The target is a YolD-like protein from Thermoactinomycetaceae.

Target sequence: MNIHKVSDPVQRTFQNHHTSSMFSLEHTIELIDRIQKAYENNSPILLVYRTPFGHRQFCGFVDRIEPDDRTIHLFNGSIKRKIDLTSMVTLELV

Starting binder: PSKEEIRERLLRMIEREYEELERERERLLRELREARGRGDEEEARRVRREIMRKFMGIGNFLDEYEEAVRRL

Co-folded model of the target and the binder:
Amino acid sequence: MNIHKVSDPVQRTFQNHHTSSMFSLEHTIELIDRIQKAYENNSPILLVYRTPFGHRQFCGFVDRIEPDDRTIHLFNGSIKRKIDLTSMVTLELV
Amino acid sequence: PSKEEIRERLLRMIEREYEELERERERLLRELREARGRGDEEEARRVRREIMRKFMGIGNFLDEYEEAVRRL
Repeated sequence: MNIHKVSDPVQRTFQNHHTSSMFSLEHTIELIDRIQKAYENNSPILLVYRTPFGHRQFCGFVDRIEPDDRTIHLFNGSIKRKIDLTSMVTLELV
Repeated sequence: PSKEEIRERLLRMIEREYEELERERERLLRELREARGRGDEEEARRVRREIMRKFMGIGNFLDEYEEAVRRL
């Protein structure tokens, strides 16, 4: 199959990926604001995030944000989870 | 049954559990947002407790279990 045929899926995917990255950055900033609010209020969150096996979820509390690593650290009792900020899909204050 | 067959059966069961959790999450979050939107704080607290009960334990455990099953 020629990857450069009409309606090139590679080009379409690149355009969608680029656009999604710009919107994902704005989306991620909004989610970071929600994370900071949850941390300040000691409010639990329900986070949905991407994995190679599909969307997964974590319900718990914000431990800290590590901006240099582009991660958020969450906990639920003794369970700890490190999530890449760009993998976040939705975050709800519970 | 082979180790591979056991792994496949467990992964299918795990996927069904995630699908059910997703449906319940969507329902409960909708109920929470609606209760908060109308200012019904008693209902919002009830729904919040249900979310925490359901997802702070089972959802996190399922992730650990899936990782172990995939290493079989």

All structures and outcomes here are computed predictions, not measurements from an assay.

The first variant is R25K+E64D. In the binder's first helix, R25 lies against the target's L46 and V48 and hydrogen-bonds to its Q57, while E64, in the second helix, has no lasting contact. According to the structural model, the pair decreases binding, so the starting design stays. No reliable pose emerges. Lysine lacks arginine's flat, multiply hydrogen-bonding tip, which may matter here, though E64D could also contribute.

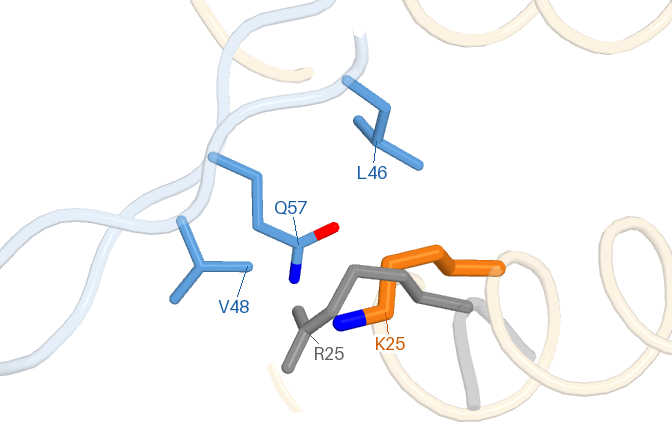
R25K beside the target's L46, V48 and Q57, with the old side chain gray, the new one orange and target residues blue. Each close-up shows one of several predicted models, with close polar atoms joined by dashes; the description keeps to bonds found in a majority of the models.

Y18L+R36K+G59N alters both helices. Y18 rests on the target's R56, R36 hydrogen-bonds to the backbone of its L93 and V94, and G59 has no steady partner. This variant's predicted affinity rises above the starting design's, making it the best design so far. The pose shifts: L18 meets the target's G54, K36 only grazes L93 and V94, and N59 brushes R56 and Q57. The binder's L11 and I14 gain the target's F53 and L21 gains a backbone hydrogen bond to Q57, while M56 loses C59, F61 and its backbone bond to N76. Covering the aromatic F53 may outweigh those losses, but no single swap can be credited.

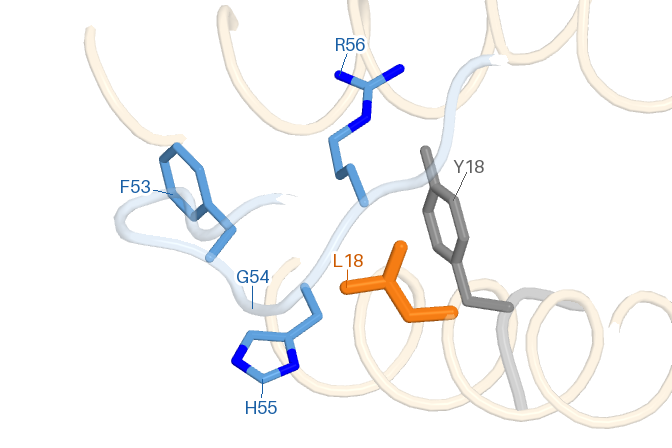
Y18L with the target's F53, G54, H55 and R56.

L11Y+V69T+R70Y replaces three binder residues that all touch F53, in a target loop. Predicted binding suffers badly, and the variant is dropped. The model cannot place it with confidence. Two tyrosines may crowd the target's ring, and threonine puts a hydroxyl into a greasy contact.

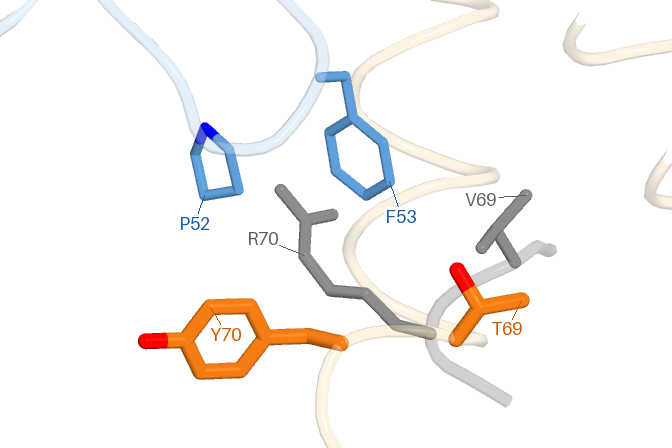
R70Y and V69T, laid onto the earlier pose, near the target's P52 and F53.

R9E+M56R changes R9, which has no regular contact, and M56, which leans on the target's N76. After these swaps, the binder is expected to hold on more loosely than the best design so far, and neither is kept. The new arginine retains N76 and hydrogen-bonds to its backbone, but the binder's I14 loses the target's F53 and L18 loses G54. Those distant losses may explain the decline, though which swap causes them is unclear.

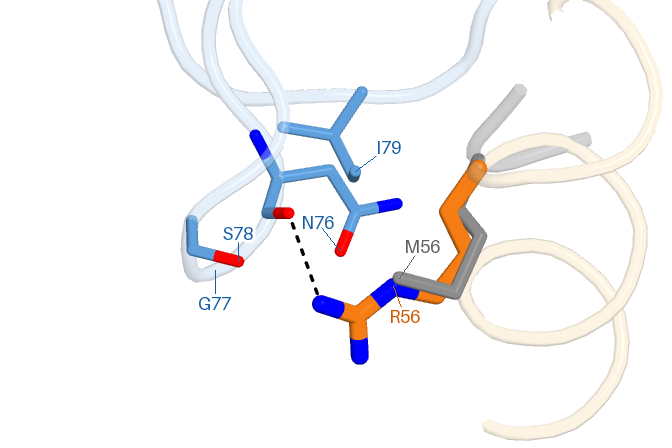
M56R, with the old binder laid onto the new pose, beside the target's N76, G77, S78 and I79.

In L29F+L32I+V69A, the original L29 contacts the target's L46 and E92, L32 its V94, and V69 its F53. The model has binding falling steeply, and the set is discarded. No dependable pose remains. All three positions stay nonpolar, so shape is the likely issue: one side chain grows, one branches nearer the backbone and one shrinks.

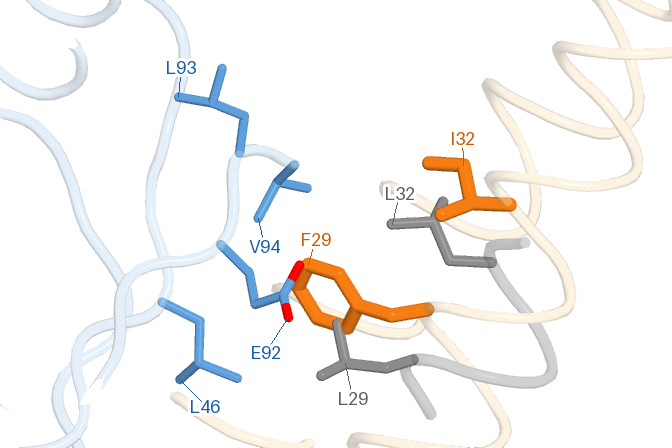
L29F and L32I with the target's L46, E92, L93 and V94.

F55Y+D63E+R70W falls along the second helix. F55 sits on the target's L46, Q57 and C59, with a backbone hydrogen bond to C59. D63 forms salt bridges with the target's R56 and R81, and R70 touches F53. The variant's affinity probably sinks far below that of the best design so far, which stands. Its placement is uncertain. A hydroxyl may be unwelcome on the largely nonpolar patch, and a longer acid may overshoot the two arginines.

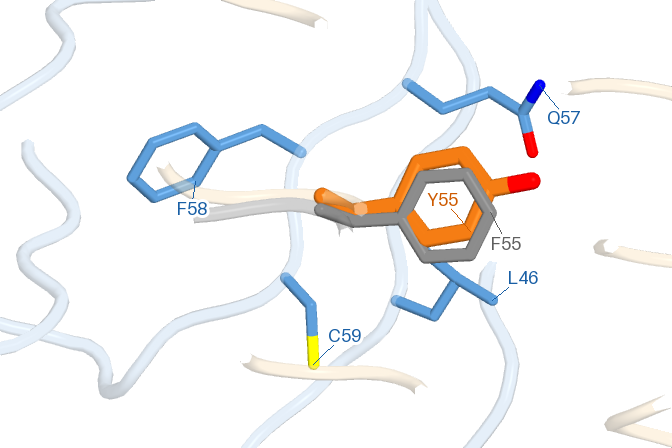
F55Y, laid onto the earlier pose, against the target's L46, Q57, F58 and C59.

L18R+M56R puts arginines where the binder touches the target's G54 and N76. Computed binding suffers greatly, and the pair is set aside. The model settles on no arrangement. Arginine at 18 would bring positive charge near the target's R56, a possible repulsion, but its effect is not isolated.

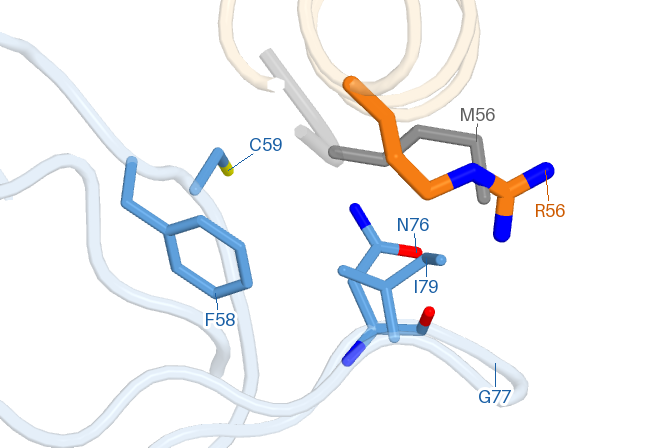
M56R, laid onto the earlier pose, with the target's F58, C59, N76, G77 and I79.

N59V+E66D involves N59, in light contact with the target's R56 and Q57, and E66, which lies against F53 and forms a salt bridge with that same arginine. The modelled binder holds on much more loosely, so nothing is carried forward. No trustworthy pose is found. Valine's side chain cannot hydrogen-bond, and aspartate keeps the charge but may lack the reach.

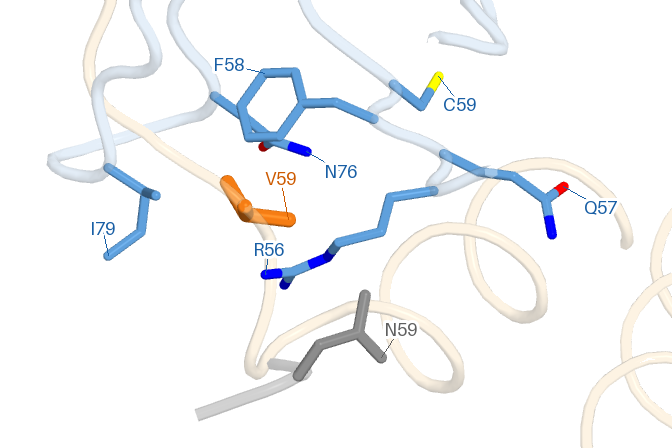
N59V, laid onto the earlier pose, among the target's R56, Q57, F58, C59, N76 and I79.

E22S+E66Q removes two acids: E22, which skims the target's Q57, and E66, the partner of its F53 and R56. According to the model, this sharply decreases binding, and both glutamates stay. The complex is again unresolved. Glutamine has the length but not the charge, so position 66 may need both, although neither variant changes it alone.

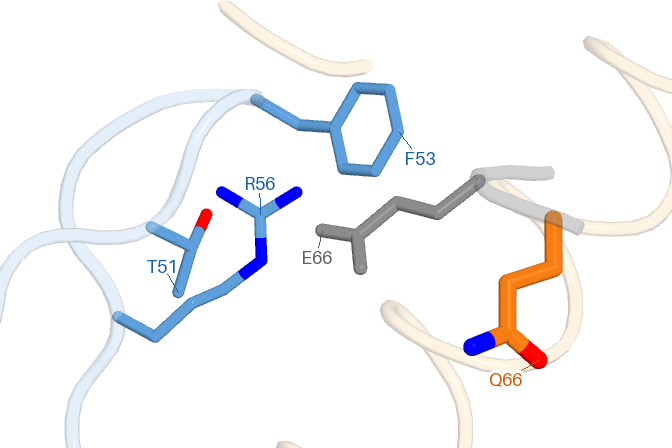
E66Q with the target's T51, F53 and R56.

I51M+V69I changes I51, which contacts the target's C59 and V94, and V69, which contacts its F53. Predicted affinity rises far above that of the best design so far, and this variant takes its place. Both new residues keep the same partners. The binder's L18 now rests on the target's R56, L21 trades its backbone bond to Q57 for packing, and E22 hydrogen-bonds to Q57, while R25 loses that bond and its V48 contact. Flexible methionine and slightly larger isoleucine plausibly fill their sites better, though their shares cannot be separated.

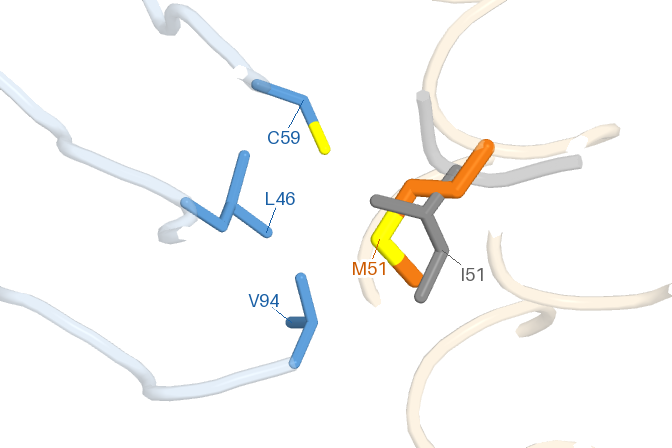
I51M beside the target's L46, C59 and V94.

In L21I+L62M, the outgoing leucines lie against the target's Q57 and R56, respectively. Binding is predicted to suffer severely, and the leucines are retained. The model offers no credible pose. The contacts do not explain so large an effect from such mild swaps.

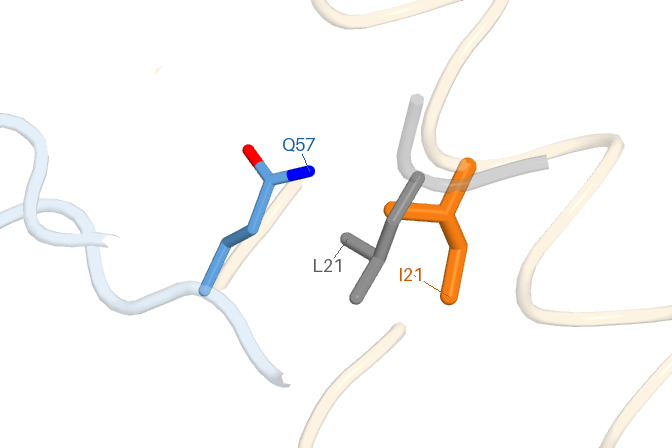
L21I, laid onto the earlier pose, next to the target's Q57.

R48Q+I69N alters opposite ends of the second helix. R48 lies on the target's P44 and V94 and hydrogen-bonds to the V94 backbone, while I69 covers F53. The computed hold is far looser than that of the best design so far, which is unchanged. No clear binding mode survives. Glutamine may fall short of the target's chain end, and polar asparagine is a poor cover for a phenyl ring.

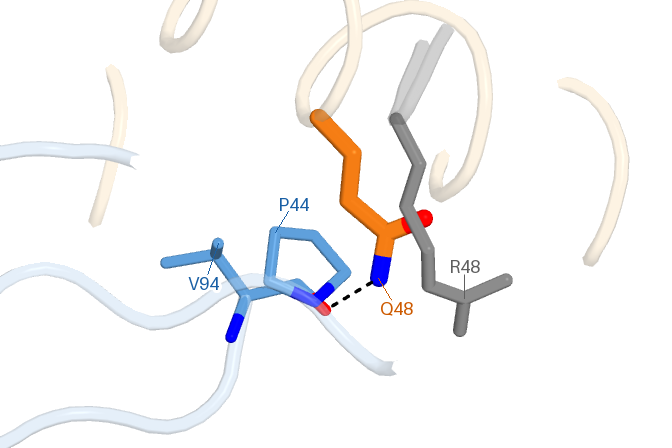
R48Q with the target's P44 and V94.

M56R+N60I concerns two residues facing the target's I79: M56 now rests on it, and N60 just reaches it. According to the model, the pair increases binding, and it becomes the best design so far. The new arginine touches I79 and N76 and hydrogen-bonds to the latter, I60 settles onto I79, and the binder's M52 gains the target's G60. Matching isoleucine with isoleucine probably helps. M56R also appeared in two variants predicted to bind more weakly, so its value seems to depend on the accompanying changes.

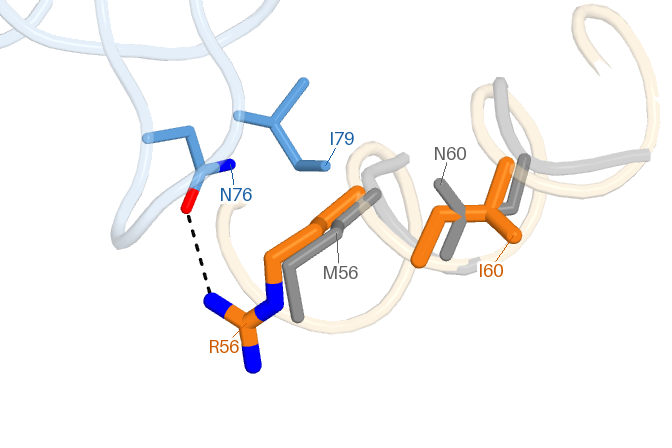
M56R and N60I beside the target's N76 and I79.

M52I+D63W replaces M52, which spans the target's C59, G60, F61 and N76 with a backbone hydrogen bond to the last, and D63, the partner of the target's R56 and R81. Affinity probably sinks far below that of the best design so far, and the variant is rejected. Its pose is indeterminate. Tryptophan cannot form the salt bridges, and isoleucine may be too short to span methionine's site.

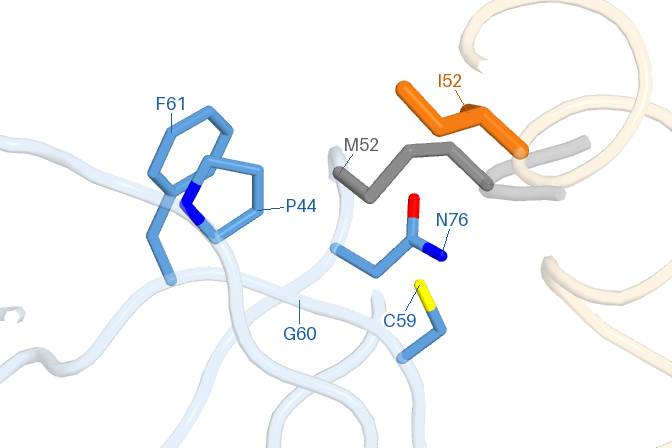
M52I, laid onto the earlier pose, with the target's P44, C59, G60, F61 and N76.

L11M+M51Y changes L11, on the target's F53, and M51, on its C59 and V94. Modelled binding suffers heavily, and neither swap is adopted. No convincing complex forms. A rigid tyrosine may not fit a space that accepts isoleucine or methionine, though L11M may share the cost.

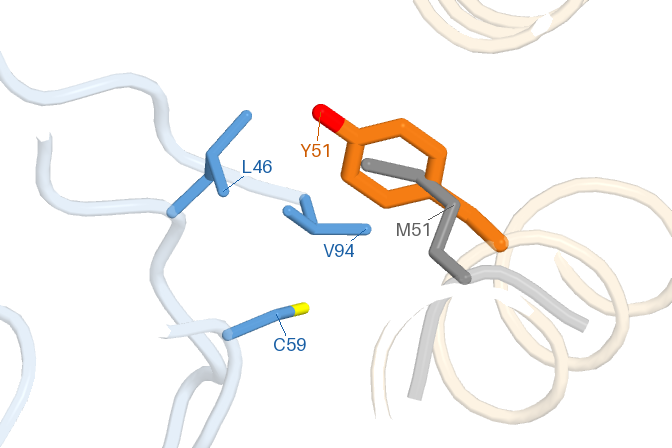
M51Y with the target's L46, C59 and V94.

In E8R+L21K+M52F, E8 has no stable contact, L21 now only brushes the target's Q57, and M52 stretches from its C59 to N76. The binder is expected to hold on far more loosely, so the best design so far remains. The model cannot dock it reliably. Phenylalanine may be too stiff for methionine's site, and the added positive charges may also play a part.

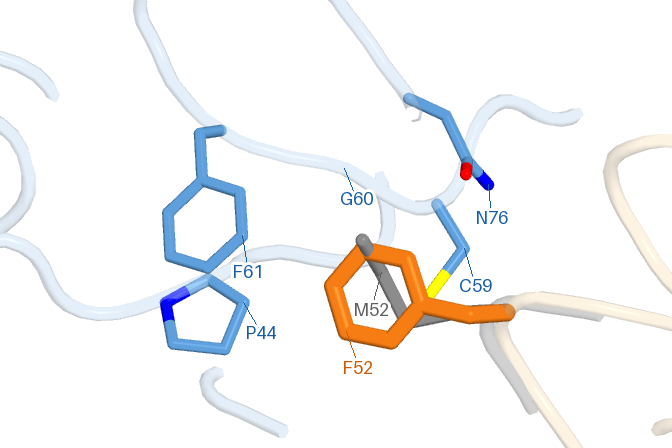
M52F with the target's P44, C59, G60, F61 and N76.

The best design overall carries Y18L+R36K+I51M+M56R+G59N+N60I+V69I. It has a confidently modelled interface and is predicted to bind far better than the start.

Final binder: PSKEEIRERLLRMIERELEELERERERLLRELREAKGRGDEEEARRVRREMMRKFRGINIFLDEYEEAIRRL

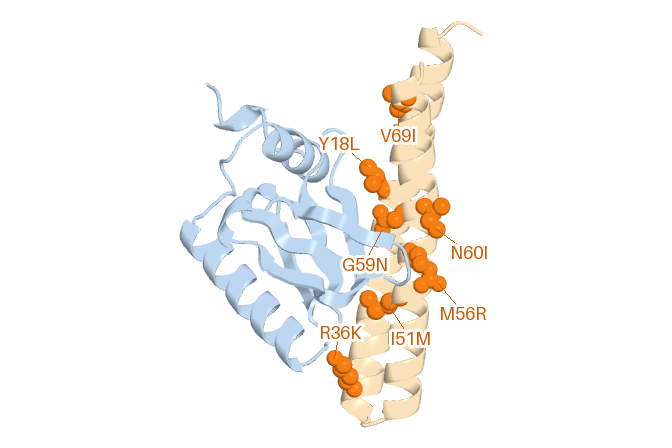
The whole final complex, with the target pale blue, the binder pale orange and side chains that differ from the start as orange spheres.

The predictions favor a binder that covers the target's nonpolar patches with closely fitted side chains. L11, I14 and I69 gather on the target's F53. L29, L32, M51 and F55 cover the surface around its L46, C59 and V94, flexible M52 extends over G60 and F61, and I60 meets I79.

Around these patches, the predictions favor polar groups of suitable reach. D63 and E66 pair with the target's R56, D63 also with its R81, and R25 with its E92. E22 and N59 hydrogen-bond to the target's Q57, R48 to its V94 backbone, and the binder's R56 to its N76.

The changes to avoid appear to be aromatics at 11, 29, 51 or 52, small or polar residues at 69, positive charge at 18, and any change in the length or charge of the acids at 63 and 66. Because every variant combines swaps, each of these preferences remains an inference.